Nanobody design against a cupin domain-containing protein

The target was a cupin domain-containing protein from Enterobacterales.

Target sequence: MWQDPETGYLRRHVSPGEMPVDLVSVELPANTAVPMPAISYVSRRQLIWVIEGTLTFEAGTSTYEMAAGDCLELGDPADCVFRNKTTQGCRYAVIVLRPA

Starting nanobody, numbered sequentially rather than by an antibody scheme: DVQLVESGGGLVQPGGSLRLSCAASGRINDNYSTGWFRQAPGKAREFVVAITYEGYTYDAVSLEGRFTISRDNAKNTVYLQINSLRPEDTAVYYCASVDWLLYPDSRHPSGYEYWGQGTLVTVSS

Predicted structure:
């Protein structure tokens, strides 16, 4: 588990190690934005699945407003921002595919 | 536990080059990324360059590409090549590692799990 001490942004690896998929739980606090560089997403296919709250995902010039239940596959690597514009917490999962 | 040991620091002249090493030992998995950071006297620890577990690299834009990271998996060692050294590069240089699944950004020191003790680089004025 890792938490950013400045923002409270938290990541937790929740999947067992036997499967070729890693599941990461993310807690994004109210009124918080976390930038991520393109290089962070170049190596593995990933999905974002919003469990609770609302996530604004900004990638390149595109913006995706995601509500609970929404799922998005990350496209080509781009500098991006995970943003919670609301006054309530946002929880989402990141599903990471391991190479064969 | 992972242990990281930096080496290769020393006194160099402006315009010179230096290669630092970060030897890793202990339990290392296939998901870790390695970064180099530096801390000048009285300054915050700043990001220099990182290499992901799959070998992709990136650096701080302000350093103008003078810092290059490489990895030798057979030796569990990561290198920092510093070129065109300037007096402002004087700092203690640290290597650090983290499981990429927990911290994919790799640019902020607070995300790193394991740290070396540092190696001093002094560039004479």
């Amino acid at each position: 588990m890792w938490q950013d001490p400045e923002t409270g942004y938290l990541r937790r690896h929740v999947s067992p190690g036997e499967m070729p998929v890693d599941l990461v739980s993310v807690e994004l606090p109210a009124n918080t934005a976390v930038p991520m560089p393109a290089i962070s997403y170049v190596s593995r296919r990933q999905l974002i699945w919003v469990i609770e709250g609302t996530l604004t995902f900004e990638a390149g010039t595109s913006t995706y407003e995601m509500a609970a239940g929404d799922c998005l596959e990350l496209g080509d690597p781009a500098d991006c921002v995970f943003r919670n514009k609301t006054t309530q917490g946002c929880r989402y999962a990141v599903i990471v595919l391991r190479p064969a | 536990d992972v242990q990281l040991v930096e080496s290769g620091g020393g006194l160099v002249q402006p315009g010179g080059s230096l290669r630092l090493s970060c030897a890793a030992s202990g339990r290392i998995n296939d998901n870790y990324s390695t970064g180099w950071f530096r801390q000048a006297p009285g300054k915050a620890r700043e990001f220099v360059v990182a290499i992901t577990y799959e070998g992709y690299t990136y650096d701080a834009v302000s350093l103008e590409g003078r810092f290059t990271i490489s990895r030798d998996n057979a030796k569990n060692t990561v290198y920092l090549q510093i070129n065109s050294l300037r007096p402002e590069d004087t700092a203690v240089y640290y290597c650090a590692s983290v499981d990429w699944l927990l911290y994919p950004d790799s640019r902020h020191p607070s995300g790193y799990e394991y740290w070396g003790q540092g190696t001093l680089v002094t560039v004479s004025s």

All structures and binding effects described here came from computation, not from experiment.

The first mutant, E54Q/L102P/H108R, altered CDR2 and CDR3 of the starting nanobody, which had no reliable pose from which to read contacts. It underperformed in silico and was no easier to place on the target, leaving the result unexplained. The start remained the baseline.

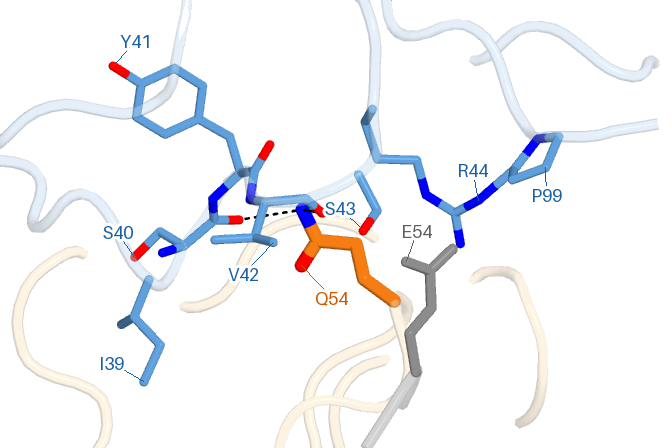
E54Q near target S43, R44 and P99, with the old side chain gray, the new one orange and target residues blue. Each close-up shows one of several predicted models, with close polar atoms joined by dashes; the text goes by what most predictions agree on, which may be fewer bonds.

Y58D replaced a CDR2 tyrosine, whose contacts were likewise unknown, with a small acidic residue. Predicted affinity was higher, and this mutant became the baseline. The nanobody now had a defined pose, with D58 against target I39. Aspartate is not an obvious partner for isoleucine, so removing the bulky ring may have mattered more than that contact.

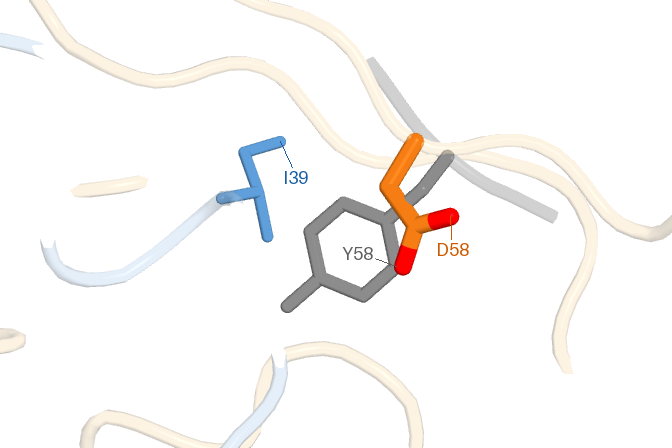
Y58D beside target I39.

N31W put an indole in place of a CDR1 asparagine that hydrogen-bonded to target R44. Predicted affinity was lower than the baseline's, and the pose became uncertain. Tryptophan lacks the amide oxygen that can accept a bond from arginine, and it probably needed more room.

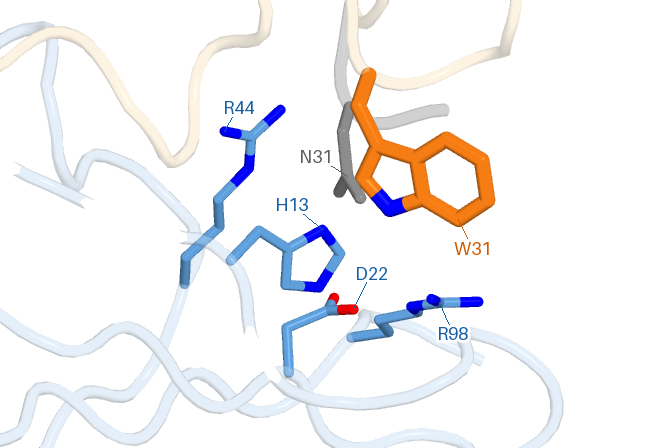
N31W with target H13, D22, R44 and R98.

L101T shortened a CDR3 leucine that lay against target H13, D22, V24 and V96 while its backbone bonded to target R11. The mutant underperformed by a wide margin in silico and had no dependable pose. In this background, threonine's hydroxyl apparently could not make up for the lost nonpolar surface.

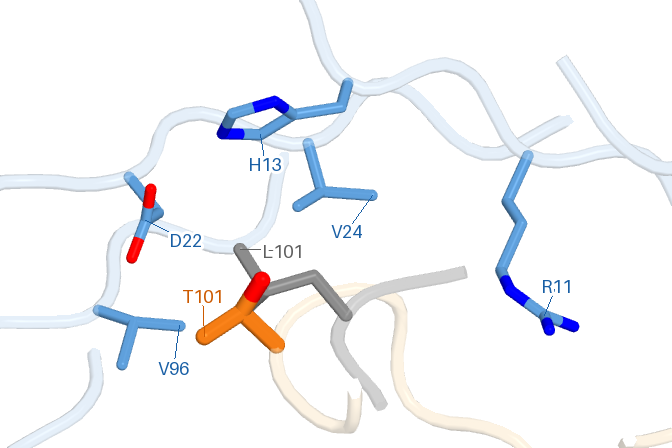
L101T among target R11, H13, D22, V24 and V96.

Y53W/W100F/L101T combined that change with two aromatic swaps. Binder Y53 in CDR2 had no consistent partner, whereas W100 in CDR3 rested on target S40, R44 and V96. Predicted affinity was much lower, with no convincing placement. Since L101T had done similar harm alone, little could be concluded about the other two changes.

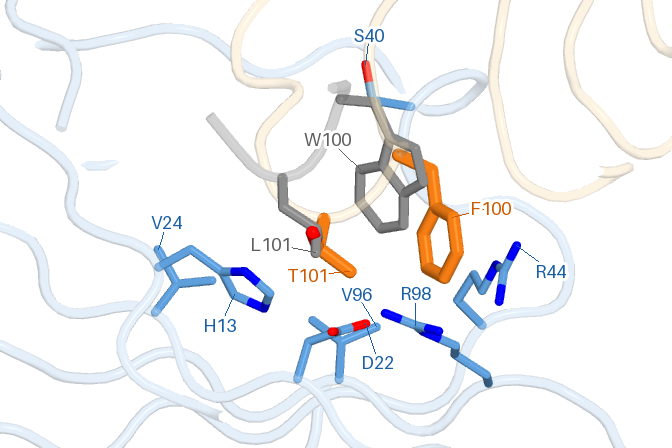
L101T and W100F with target H13, V24, S40, R44 and V96.

W100R exchanged the indole lying on target S40, R44 and V96 for a flexible, positively charged chain. In silico it underperformed badly, and its position on the target was unresolved. Losing a flat ring and bringing a like charge close to target R44 were both plausible causes.

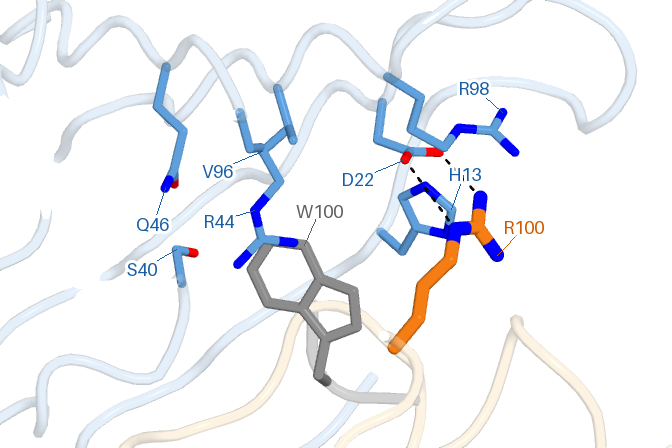
W100R near target S40, R44, V96 and R98.

D30N/N31G/D99N changed two CDR1 residues that hydrogen-bonded to target R44, D30 doing so through its backbone, and a CDR3 aspartate that only grazed target H13. Predicted affinity fell far below the baseline's, and no clear pose emerged. The mutant had shed an amide and two negative charges facing an arginine-rich surface, though their effects could not be separated.

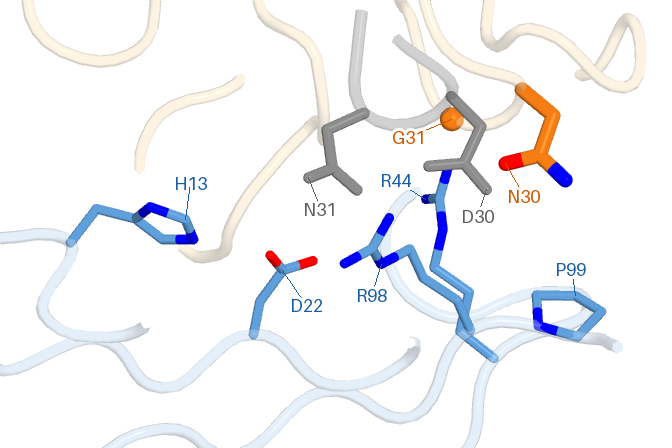
D30N and N31G near target D22, R44 and R98.

In N31S/D99G/L102D, the same N31 and D99 were changed along with CDR3 residue L102, which leaned on target R12 and H13 and made a backbone bond to target R11. The result was a much lower predicted affinity and an unsettled pose. Despite the nearby arginines, aspartate may have been a poor substitute for leucine's packing, but the other changes could also have been responsible.

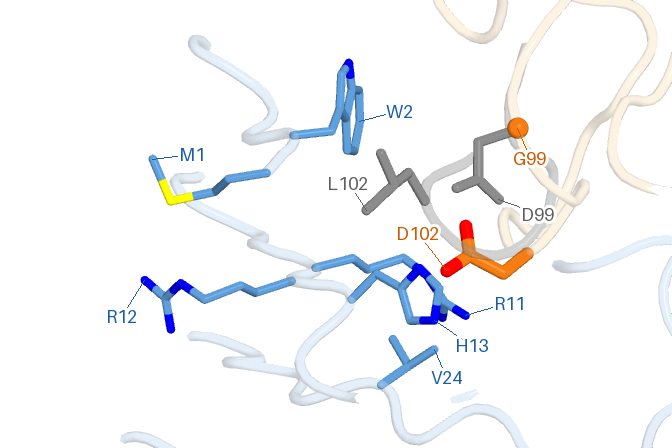
L102D and D99G, overlaid on the earlier design's pose, with target R11, R12 and H13.

N31Q kept the amide group that bonded to target R44 but extended its reach by one carbon. It underperformed severely in silico and could not be placed reliably. Taken with N31W, this suggested that the site depended on asparagine's length as well as its chemistry.

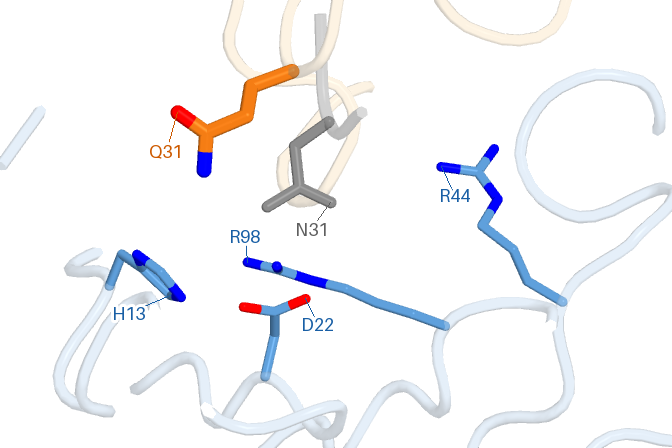
N31Q with target H13, D22, R44 and R98.

P104L/D105T/G111S fell entirely within CDR3. Binder P104 sat against target R11 and M36 with a backbone bond to target S40, D105 touched target P37, and G111 brushed target W2. Predicted affinity was far lower, and the pose was in doubt. Proline restricts the backbone and glycine permits unusual turns, so the loop may have changed shape, although no single change could be blamed.

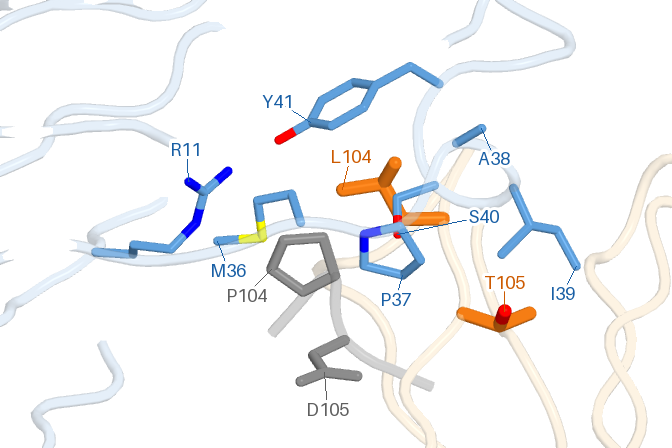
P104L and D105T, overlaid on the earlier design's pose, with target R11, M36, P37 and S40.

D30S/L102Y/P104D altered three residues whose backbones bonded to target R44, R11 and S40, respectively. The leucine and proline also supplied packing around target R11 to H13 and M36. This mutant heavily underperformed the baseline in silico, without a trustworthy pose. Backbone bonds can survive a substitution, but only if the loop holds its shape, which may not have happened here.

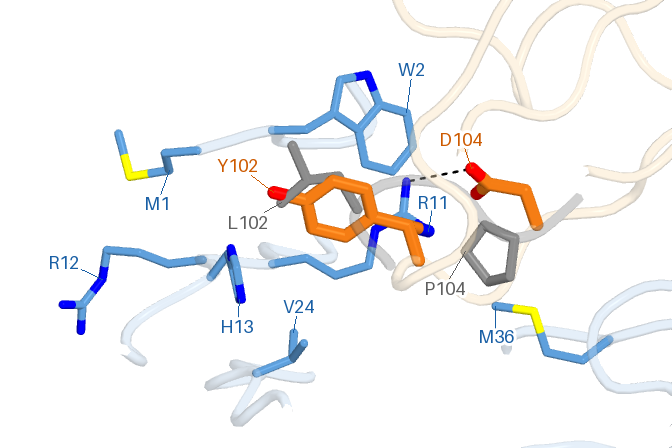
L102Y and P104D with target R11, R12, H13 and M36.

T52I/Y56W/L101W enlarged three contact residues. In CDR2, T52 touched target I39 and Y56 covered target V42 and S43, while L101 occupied the site around target H13, V24 and V96. Predicted affinity was sharply lower, and the binding mode was unclear. Crowding was a likely explanation, perhaps at binder position 101, but no change was tested alone.

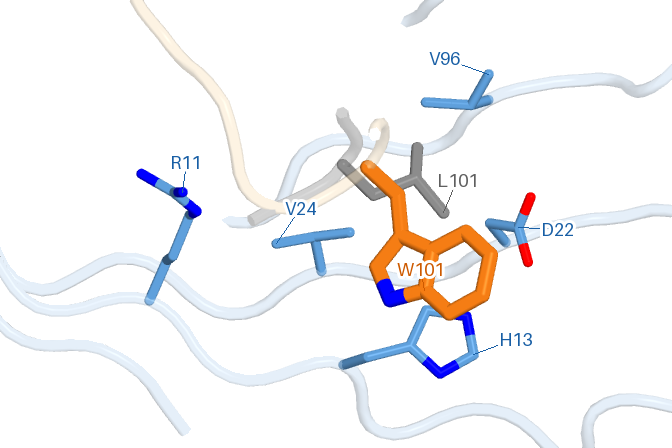
L101W among target R11, H13, D22, V24 and V96.

D30S/E54Y/L102Y revisited the residues facing target R44 and R11 to H13, and also replaced CDR2 residue E54, which formed a salt bridge with target R44 and contacted target S43 and P99. It underperformed greatly in silico, with no firm pose. Loss of the charge pair may have contributed, as may the extra bulk at binder position 102.

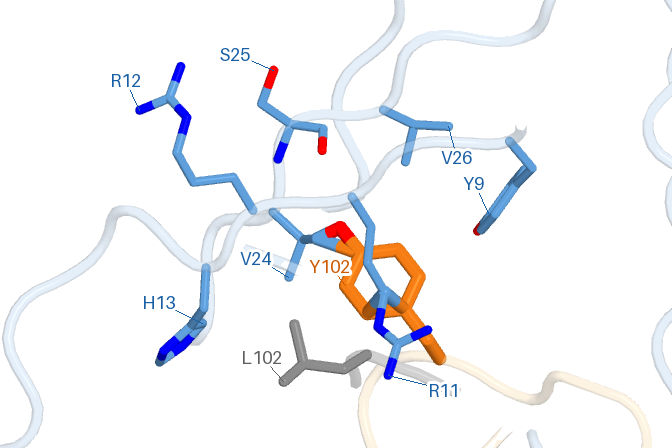
L102Y near target R11, R12, H13 and V24.

E54Y alone tested the replacement of that salt-bridging glutamate. Predicted affinity was lower, though by less than for the triple mutant, and the pose was again uncertain. A neutral ring probably could not replace the carboxylate's attraction to target R44.

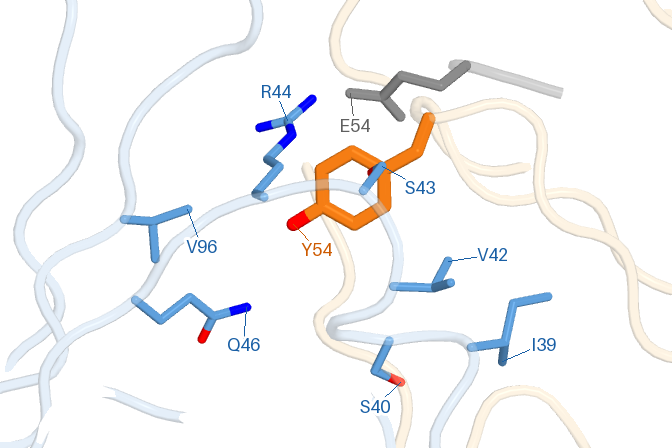
E54Y, overlaid on the earlier design's pose, with target V42, S43 and R44.

Y56F removed the hydroxyl from the ring lying over target V42 and S43. Predicted affinity was essentially unchanged, and the Y58D design stayed the baseline. F56 kept the same contacts, suggesting that the ring did the work and the hydroxyl was dispensable.

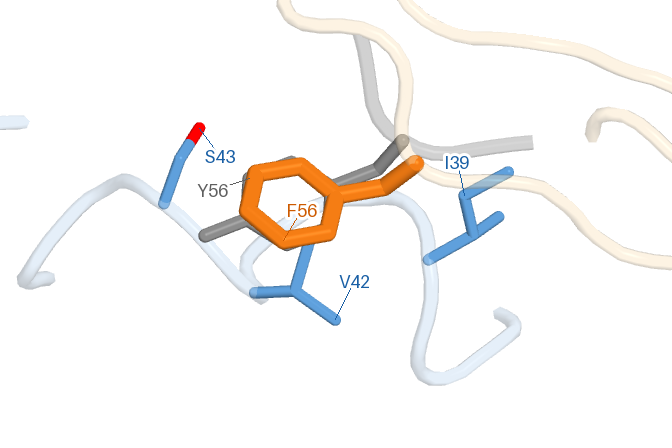
Y56F beside target I39, V42 and S43.

S33L/W100F/L101T changed a CDR1 serine with no lasting target contact, together with the tryptophan on target S40, R44 and V96 and the leucine beside target H13, D22, V24 and V96. It outperformed the baseline by a wide margin in silico and replaced it. L33 now joined binder T52 and D58 around target I39, while F100 retained the contacts with target S40 and R44. T101 kept the backbone bond to target R11 and the contact with target V96, and gained a hydrogen bond to target H13. Elsewhere, binder N31 formed a new bond to target D22, and binder S106 one to target S40.

Leucine was a natural partner for the target's isoleucine, and the smaller CDR3 residues may have let the loops settle into better hydrogen-bonding positions. Yet W100F/L101T had fared badly alongside Y53W, and S33L was never tested alone, so the gain could only be assigned to the combination.

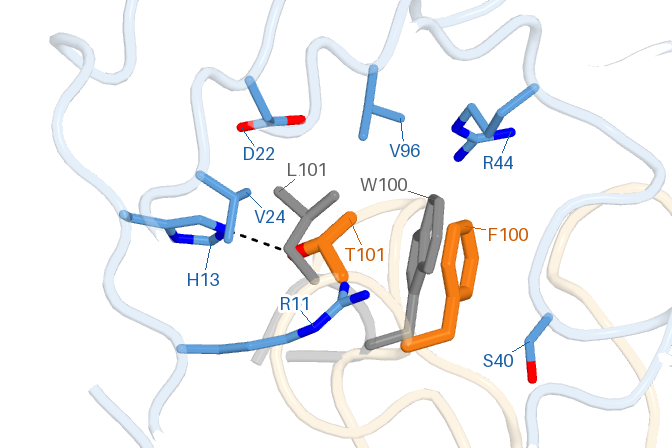
L101T and W100F with target R11, H13, S40, R44 and V96.

L102F/P104D/D105I was built on this new baseline, in which L102 lay along target R11, R12 and H13, P104 contacted target R11, M36 and S40, and D105 rested on target P35. Predicted affinity was far lower, and the pose lost definition. As with earlier changes to this stretch, disturbed loop geometry was plausible, but the individual effects were unknown.

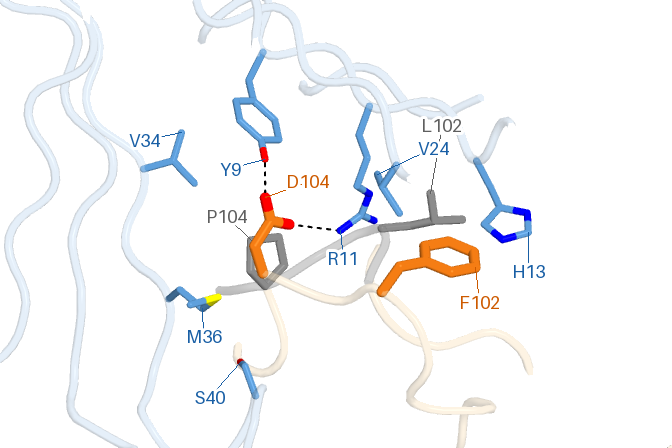
P104D and L102F with target R11, H13, M36 and S40.

T101N substituted an amide for the threonine that bonded to target H13 and R11 and touched target V96. The mutant underperformed substantially in silico and was not carried forward. N101 kept the backbone bond to target R11 but turned toward target D22 and V24, hydrogen-bonding to D22 and leaving H13 and V96. Binder L102 also lost contact with target R12 and H13, and binder S106 lost its bond to target S40. The new bond seemingly came at the cost of the surrounding loop's fit.

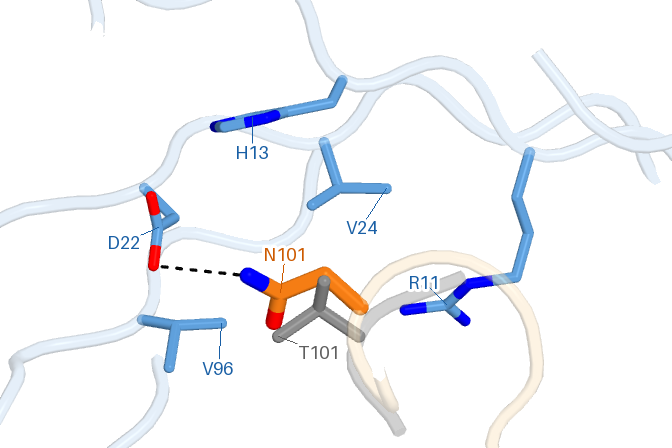
T101N among target R11, H13, D22, V24 and V96.

The best design overall was S33L/Y58D/W100F/L101T, with a confidently modelled interface and a far higher predicted affinity than the start.

Final sequence: DVQLVESGGGLVQPGGSLRLSCAASGRINDNYLTGWFRQAPGKAREFVVAITYEGYTDDAVSLEGRFTISRDNAKNTVYLQINSLRPEDTAVYYCASVDFTLYPDSRHPSGYEYWGQGTLVTVSS

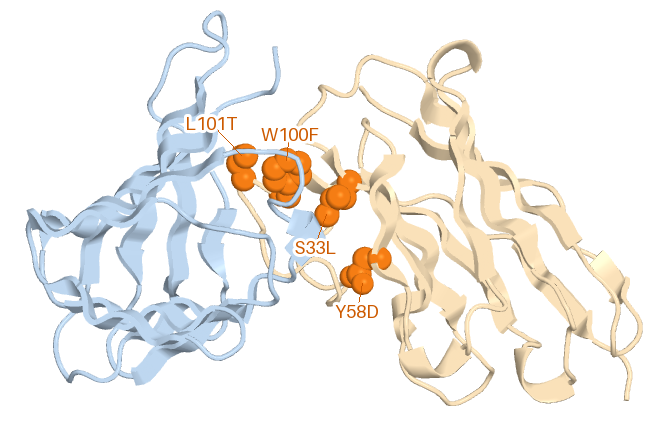
The final complex, with the target pale blue, the binder pale orange and side chains that differ from the start as orange spheres.

The predictions favored a binder that surrounded target R44 with complementary groups: the D30 backbone, a short amide at N31 that also reached target D22, a carboxylate at E54 and an aromatic ring at position 100. They favored covering target I39 with binder L33, T52 and D58, and target V42 and S43 with tyrosine or phenylalanine at binder position 56. In CDR3, the preferred arrangement had threonine at 101 bonding to target H13, though only in company with L33 and F100, followed by L102 along target R11 to H13 and P104 against target R11 and M36. Binder Y103 on target W2, S106 bonded to target S40 and the salt bridge from binder R107 to target D79 completed the modelled interface but were never varied. The predictions argued against longer side chains at binder position 31, tyrosine at 54, arginine at 100, asparagine at 101 and combined changes involving 102 to 105. They also favored judging changes in context, since L101T was harmful alone yet belonged to the best design.